# Fitting a minibinder to a C_GCAxxG_C_C family protein

A methionine on a loop of the target, a C_GCAxxG_C_C family protein from Eubacteriales, lay against side chains from helices 2 and 4 of an 86-residue minibinder. All structures and binding effects described here were computed, and none was measured.

Target sequence: MSERVKQALANHKKGYNCAQSVVCAYCDLFGIDEKTAFKMAEAYGLGMGTMGTCGAVTAMAMVAGMKLSDGNLQAPATKKNCYHMMQRMTDAFFEKNQSINCSEIKGMNDGPILRSCDGCIEDAAKILENMLLTK

Starting binder: SRALRILKSFLNAAEKFAKGKVPVKEVRRKLRAVLKNAEGLTRKEVINGVKRLERIIKKYGKKNKKAKRVLESFLQILREMFDVKQ

Computed backbone of the complex, before any changes:
């Protein structure tokens, strides 16, 4: 297990939510300080407070933007690359866990528990490293 | 307080579920009510509720592994909602 995957899990034990746990473990790679990433990710926890899309999944989207967006405010041109990577990573997460929805994953609907919170954090962090952060 | 009564109702249902006396559907419904009324709970009340759920899991989880897994998931939901450390 990589040091950053271990850090994401350690973040969760410190009281970070699922989204903060993942984003804060990778944000320094892109020159973004941890406090800023922590604040930006906070409202994505618990499926954006509604048990919707899993915070670990939305954290992958935040990290994908940090890497793939060129930040060109004058001529935005990197949306397609961001969307394509996000589709691939979301598909990988879905293939492993059979849902990207917090309420489904946690067994709040008419279905089984699909994954733990720590499991979702670990899966998202590994997907980031295997699919986004290669090369 | 109303929020505390709702939290206690959830915890009572969780214990009955761990004993095999009520279906998981009842526990889910009551947890959703806790989440909708979250602002009415003090930090102390939440910490005490989390500790009670942990004791329920410990007391009944060895004999009822299905209930243990379900209640551990619900415990994670509470911890995420209320800033309660693991």
């Amino acid at each position: 297990m990589s040091e950053r995957v271990k850090q994401a899990l350690a973040n969760h034990k410190k009281g970070y939510n699922c989204a903060q746990s993942v984003v804060c473990a990778y944000c320094d790679l892109f020159g973004i300080d941890e406090k800023t990433a922590f604040k930006m990710a906070e409202a994505y926890g618990l499926g954006m407070g509604t048990m919707g899309t899993c915070g670990a999944v939305t954290a992958m989207a935040m990290v994908a933007g940090m890497k793939l967006s060129d930040g060109n405010l004058q001529a935005p041109a990197t949306k397609k690359n961001c969307y394509h990577m996000m589709q691939r990573m979301t598909d990988a997460f879905f293939e492993k866990n059979q849902s990207i929805n917090c309420s489904e994953i946690k067994g709040m609907n008419d279905g089984p528990i699909l994954r733990s919170c720590d499991g979702c954090i670990e899966d998202a962090a590994k997907i980031l490293e295997n699919m986004l952060l290669t090369k | 307080s109303r929020a505390l009564r709702i939290l206690k109702s959830f915890l009572n249902a969780a214990e009955k579920f761990a004993k095999g006396k009520v279906p998981v559907k009842e526990v889910r419904r009551k947890l959703r009510a806790v989440l909708k009324n979250a602002e009415g709970l003090t930090r102390k009340e939440v910490i005490n509720g989390v500790k009670r759920l942990e004791r329920i899991i410990k007391k009944y989880g060895k004999k009822n592994k299905k209930a243990k897994r379900v209640l551990e998931s619900f415990l994670q939901i509470l911890r995420e909602m209320f800033d309660v450390k693991q």

That methionine was target M108, and binder R28, L31, R32, F74 and I77 gathered around it. Further along helix 4, binder Q76 met target C117 and binder E80 reached target H12, while the binder's tail ran beside target K14. Each mutant was built from, and compared with, the current lead, meaning the best design up to that point. Edits always refer to binder residues, and they were carried forward only where stated.

## The tail and the end of helix 4

Following D83->G, the complex showed improved predicted binding. The aspartate in the binder's tail had made no lasting contact, and glycine only grazed target G15. Nearby, however, binder Q76 gained packing against target S116, and binder E80 gained packing and a backbone hydrogen bond with target C18, although binder R28 lost its bond to target G111. Glycine's flexibility may have let the end of the helix settle. This mutant became the current lead.

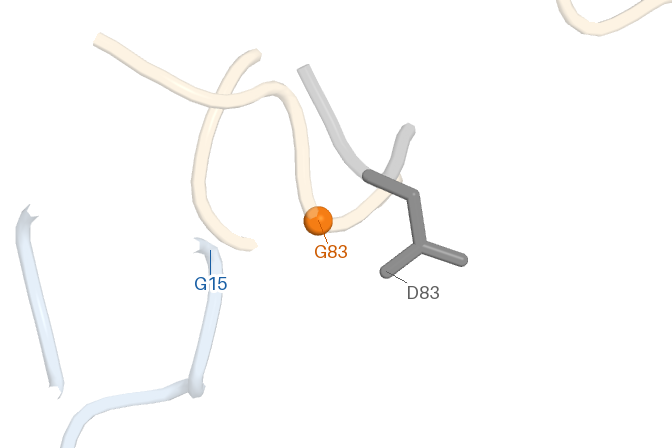
D83->G beside target G15, with the old side chain in gray, the new residue in orange and the target in blue. Only one of the repeated predictions is pictured each time, with dashes for its possible hydrogen bonds; a bond that most other predictions lack is treated as absent in the text.

Carrying L35->V/E80->F, the binder was predicted to bind far worse than the current lead. Binder L35 had rested on target M51, while E80 had hydrogen-bonded to target H12 and the C18 backbone. Valine has a shorter reach, and phenylalanine cannot accept those bonds. The mutant could not be placed reliably, so neither explanation was confirmed.

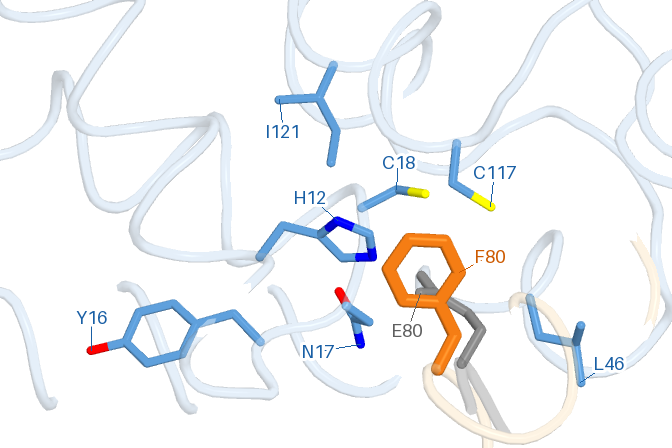
E80->F among target H12, N17, C18 and L46.

The F74->H/Q86->E mutant was expected to bind less strongly. Histidine kept only a trace of the phenylalanine's packing against target M108. At the binder's tip, glutamate exchanged a hydrogen bond to target H12 for a salt bridge with target K13, but also brought negative charge close to target D118. Either edit could have been responsible.

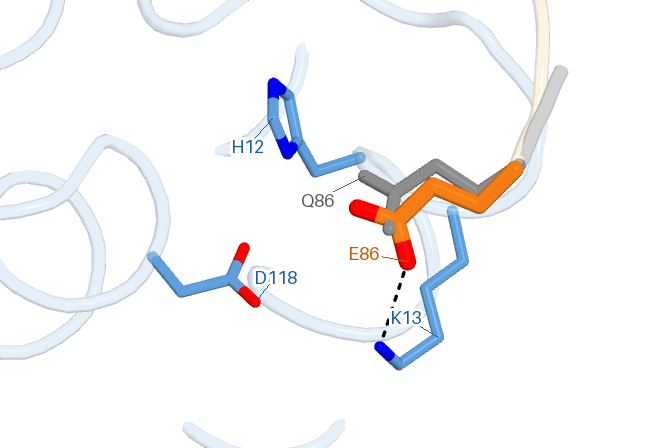
Q86->E near target H12, K13 and D118.

## Around target M108

For F74->G, the computed binding outlook was strongly negative. The phenylalanine on helix 4 had leaned against target M108, and without it no dependable arrangement of the complex emerged. Glycine removes a nonpolar surface well suited to methionine and also tends to loosen helices, so both effects may have contributed.

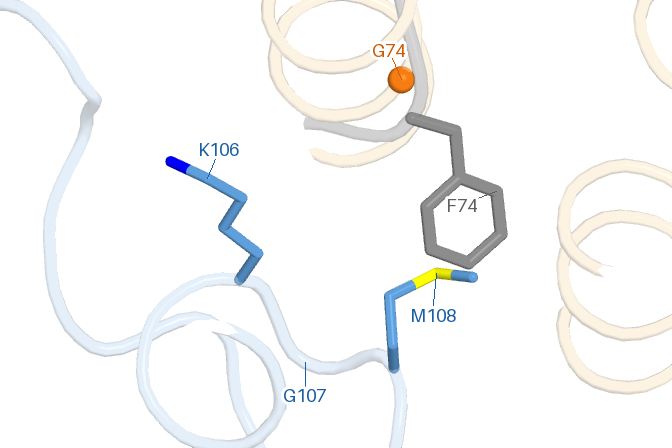
F74->G beside target K106, G107 and M108.

What R28->V/E80->A did to predicted binding was weaken it greatly. Binder R28, on helix 2, had hydrogen-bonded to the backbone of target G107 and N109, lain against M108 and formed a salt bridge with D110. Small nonpolar side chains could replace neither its polar contacts nor those of binder E80. The mutant's position was uncertain, and the two effects could not be separated.

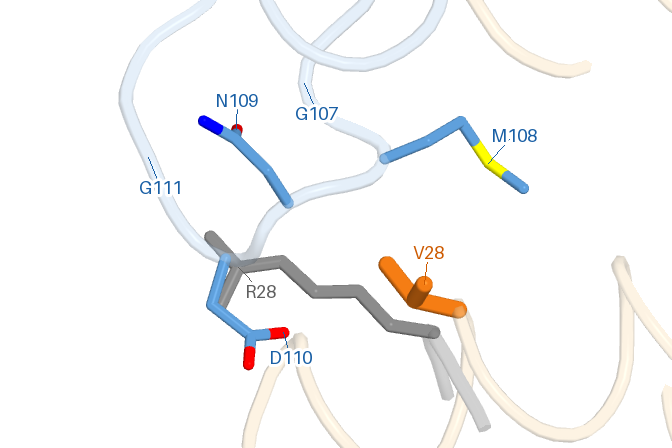
R28->V facing the target loop from G107 to G111.

Here R28->A sharply lowered predicted binding, again leaving no trustworthy model of the complex. This mutant isolated the arginine, whose removal was enough for a large loss. Its long side chain probably mattered because it could both cover target M108 and donate hydrogen bonds to the neighboring backbone.

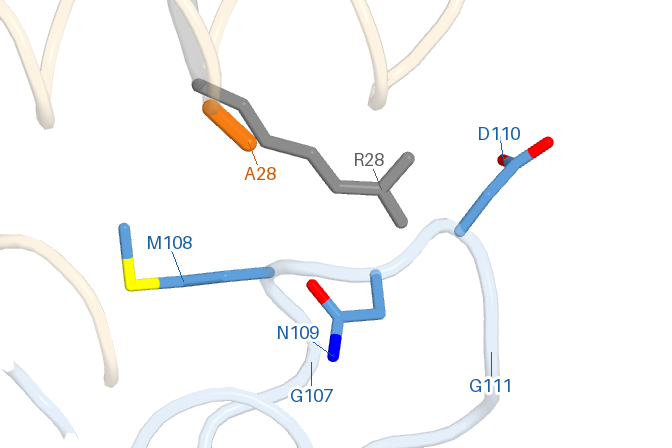
R28->A with target G107, M108, N109 and D110.

## Helix 4 and its flanking contacts

Following Q76->D/K85->P, the modeled complex showed greatly improved binding. Binder D76 kept the hydrogen bond to the target C117 backbone and added packing and a salt bridge with target K106, against which binder S73 now packed too. Binder R32 lost its bond to target N109. In the tail, proline lay against target K14 as lysine had, perhaps stiffening the chain and removing a repulsion between positive charges. The gain belonged to the pair, and both edits entered the current lead.

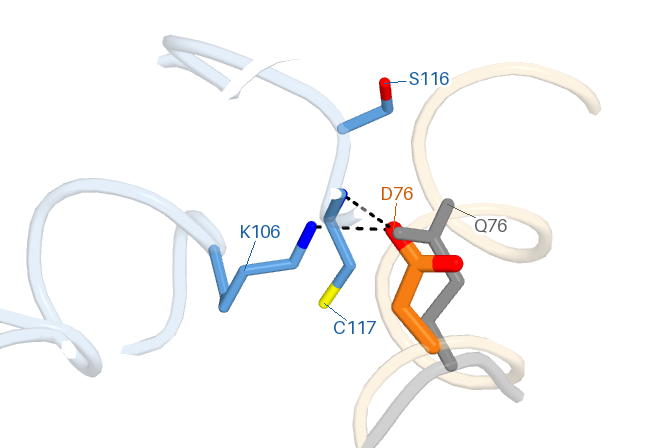
Q76->D with target K106, S116 and C117.

Carrying E80->M/G83->A, the binder fell far behind the current lead in predicted binding. Methionine found nonpolar contacts with target C18, L46 and C117, but gave up the glutamate's hydrogen bonds to target H12 and C18. Alanine, like glycine, merely brushed target G15. The lost bonds seemed the likelier cause, though a less flexible tail may have contributed.

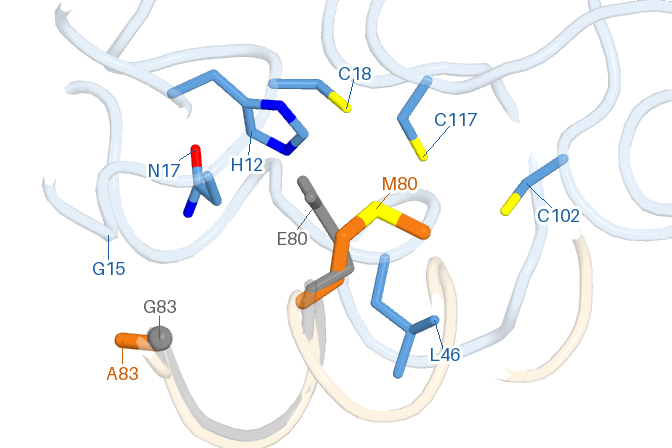
E80->M/G83->A near target H12, G15, C18 and L46.

The R28->Q/Q86->D mutant probably bound less strongly, according to the prediction. Binder Q28 still touched target M108 and hydrogen-bonded to the loop backbone, but had no charge to pair with target D110. Binder D86 gained a salt bridge with target K13 and lost the bond to target H12. As with glutamate at the tip, a new ion pair did not ensure a better mutant.

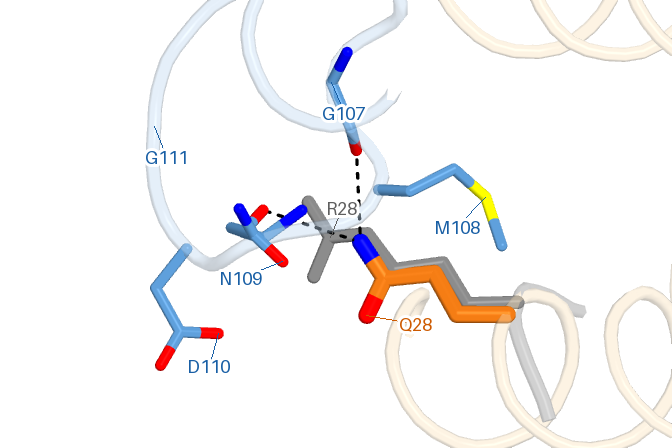
R28->Q against target G107, M108, N109 and D110.

For T42->S/R69->K, the predicted binding outlook was roughly neutral. Binder position 42 sat in a loop and had no persistent contact with either side chain. On helix 4, lysine preserved the arginine's packing against target I113 but not its backbone hydrogen bond, suggesting that this bond contributed little. The current lead stayed as it was.

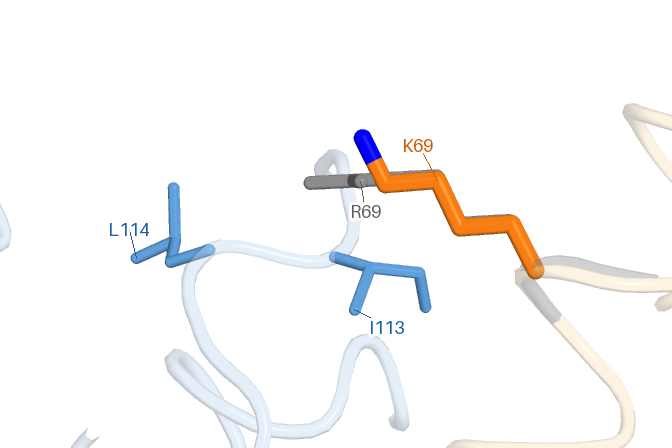
R69->K beside target I113 and L114.

What I77->Q did to modeled binding was weaken it severely. Isoleucine had fitted against target M51, K106 and M108. Glutamine touched target L46 in place of M51, while binder S73 and D76 lost their packing against target K106 and the salt bridge there disappeared. A polar amide probably suited this greasy patch poorly and unsettled its neighbors.

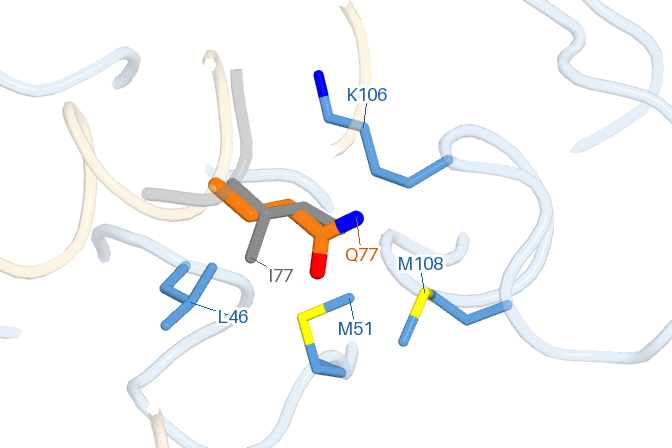
I77->Q among target L46, M51, K106 and M108.

## The target loops around G15 and M108

Here R28->Y/V84->S lowered predicted binding by a wide margin. Binder V84 had only skimmed target G15, whereas R28 had engaged target G107, M108 and D110. A rigid, neutral ring may have been a poor substitute for arginine, but the mutant's placement was too uncertain to show what either new residue did.

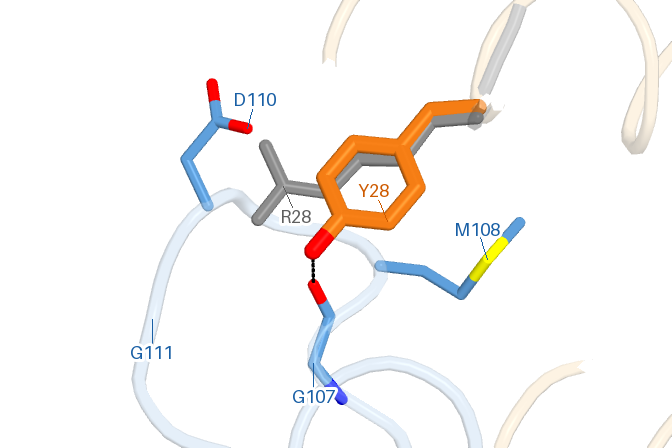
R28->Y near target G107, M108, D110 and G111.

Following D76->L/P85->E, the complex showed badly impaired binding in the prediction, with no reliable bound geometry. Leucine could not reproduce the aspartate's salt bridge with target K106 or its hydrogen bond to target C117. Glutamate replaced the rigid proline that had rested on target K14. Either loss might have mattered.

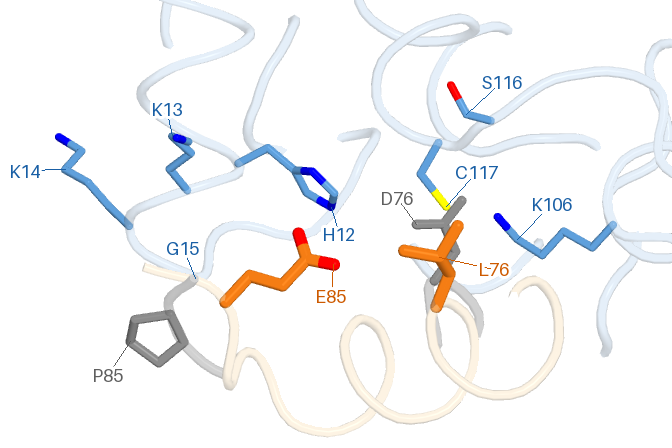
D76->L/P85->E with target K14, K106 and C117 among the surrounding residues.

Carrying G83->L/V84->Q, the binder was expected to bind more weakly than the current lead. Leucine reached target N17, glutamine remained at the fringe of target G15, and binder R32 regained its bond to target N109. These contacts did not explain the decline. A backbone preference for glycine at binder position 83 would fit the results with aspartate, alanine and leucine, although the latter two came with other edits.

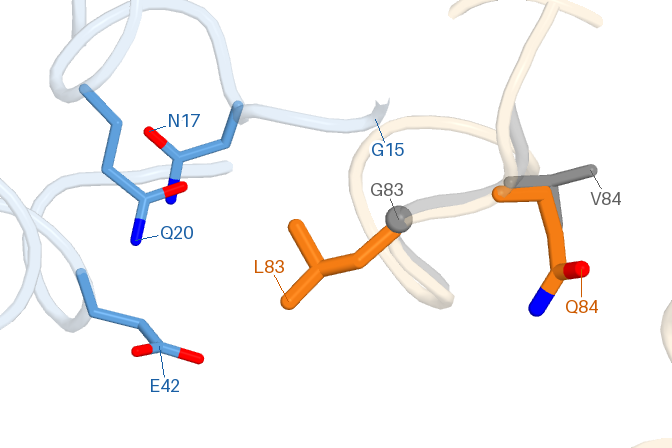
G83->L/V84->Q near target G15, N17, Q20 and E42.

The R28->L/F74->D mutant was predicted to bind less strongly. Leucine retained packing against target M108 without the arginine's polar contacts, and aspartate made no stable contact where phenylalanine had met M108. Binder R69 also let go of target I113, and binder S73 stopped packing against target K106. The contacts left unexplained why this loss was milder than with R28->A or F74->G, both made in an earlier lead.

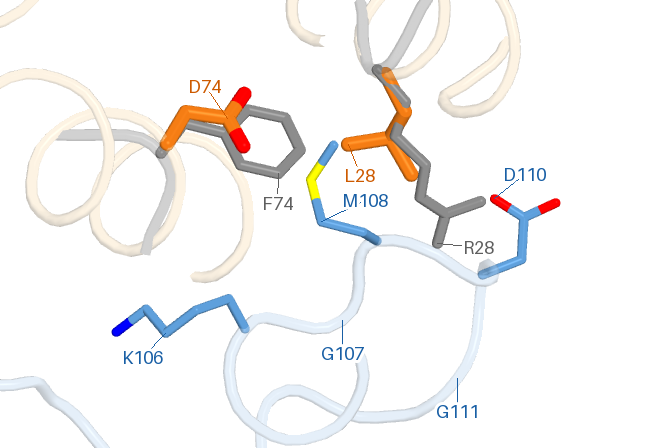
R28->L/F74->D around target K106, G107, M108 and D110.

For V27->L/V70->W, the computed binding outlook was positive. On helix 4, valine had touched target I113, and tryptophan extended that contact to target G107 and P112. A broad ring can lie well against glycine and proline. Binder R28 and R32 gained hydrogen bonds to target G111 and N109, respectively, while binder S73 lost packing against target K106. Binder position 27 had no regular target contact before or after, making tryptophan the likelier, though unproven, contributor. Both edits joined the current lead.

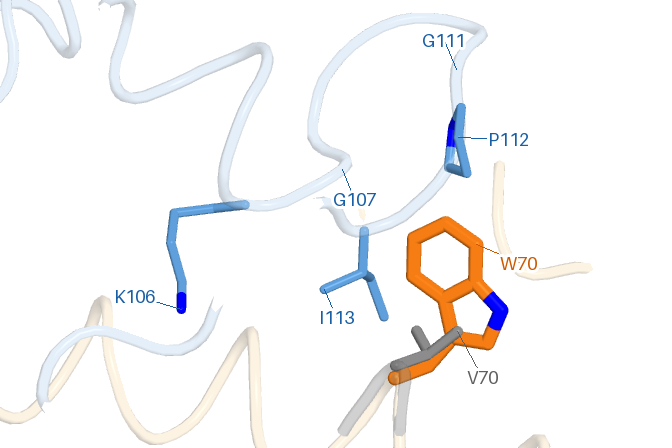
V70->W against target G107, P112 and I113.

## The polar contacts and target M51

What R28->Y/Q86->Y did to predicted binding was weaken it. Binder Y28 packed against target M108 and N109 and hydrogen-bonded to D110, but the arginine's bonds to the loop backbone vanished, as did the bond from binder R32 to target N109. Binder Y86 added hydrogen bonds to target H12 and D118. The new contacts at the tip apparently did not make up for those lost at the loop.

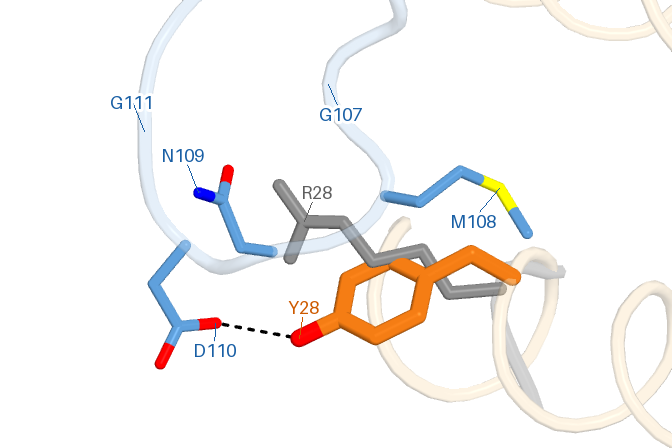
R28->Y beside target M108, N109 and D110.

Here E80->F, this time alone, steeply lowered predicted binding. The ring touched target H12, N17, C18 and C117 but made none of the glutamate's hydrogen bonds. Binder D76 also lost its hold on target K106, and binder M81 left target L46. As with methionine, nonpolar packing seemed unable to replace a hydrogen-bond acceptor at this position.

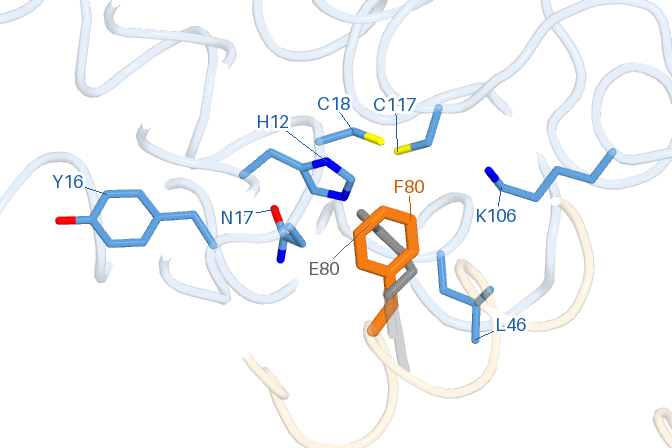
E80->F surrounded by target H12, N17, C18, L46 and C117.

Following L35->G/D76->L, the modeled complex showed greatly impaired binding. Glycine gave up the contact with target M51 and may have destabilized binder helix 2. Binder L76 still touched target C117, but lost the hydrogen bond to its backbone and the salt bridge with target K106. Both mutants containing D76->L fared far worse, although neither tested it alone.

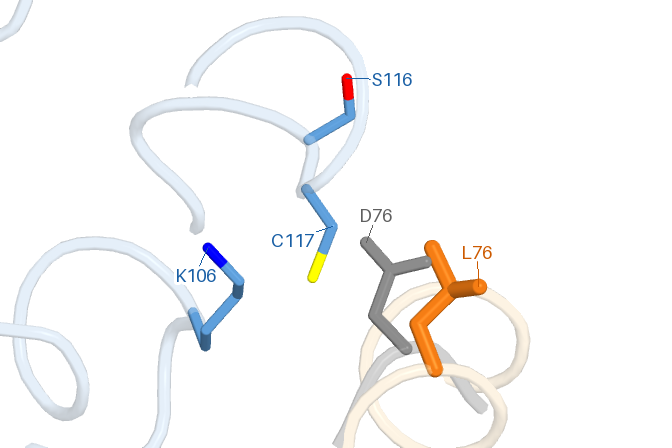
D76->L beside target K106, S116 and C117.

## The whole interface

The best design overall carried V27->L/V70->W/Q76->D/D83->G/K85->P. It was predicted to bind far better than the starting binder, and its interface was modeled with confidence.

Final binder: SRALRILKSFLNAAEKFAKGKVPVKELRRKLRAVLKNAEGLTRKEVINGVKRLERIIKKYGKKNKKAKRWLESFLDILREMFGVPQ

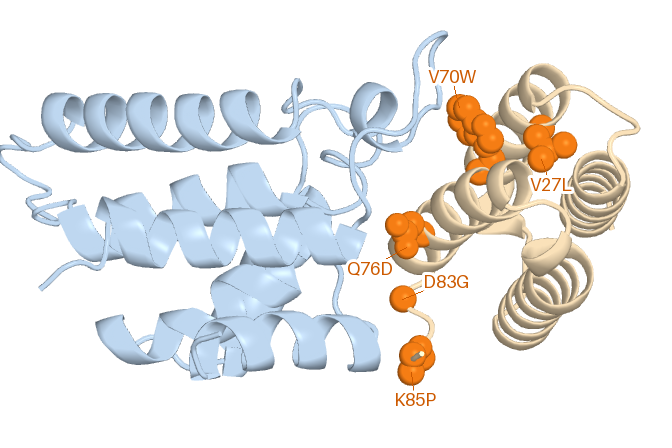
The final complex, with the target in pale blue, the binder in pale orange and the side chains that differ from the start as orange spheres.

The predictions favored a nonpolar seat for target M108, including binder F74 and I77, with polar anchors on either side. Binder R28 donated hydrogen bonds to the backbone of that target loop, while binder E80 bonded to target H12 and the C18 backbone. These positions had the clearest support, since a single edit at each caused a large predicted loss.

In the binder's tail, glycine was favored at position 83. Evidence from paired edits, and so less certain, pointed to aspartate at binder position 76 facing target K106, a broad aromatic ring at 70 over target P112 and I113, proline at 85 beside target K14, and leucine at 35 against target M51. Conservative edits at binder positions 42 and 69 were tolerated together.

The changes to avoid, by these predictions, were shrinking the nonpolar side chains around target M108 or making them polar, replacing binder R28, and exchanging the carboxylates at binder positions 76 and 80 for hydrophobic groups. Extra contacts in the tail were a poor guide to the outcome when the same mutant gave up contacts on the helices.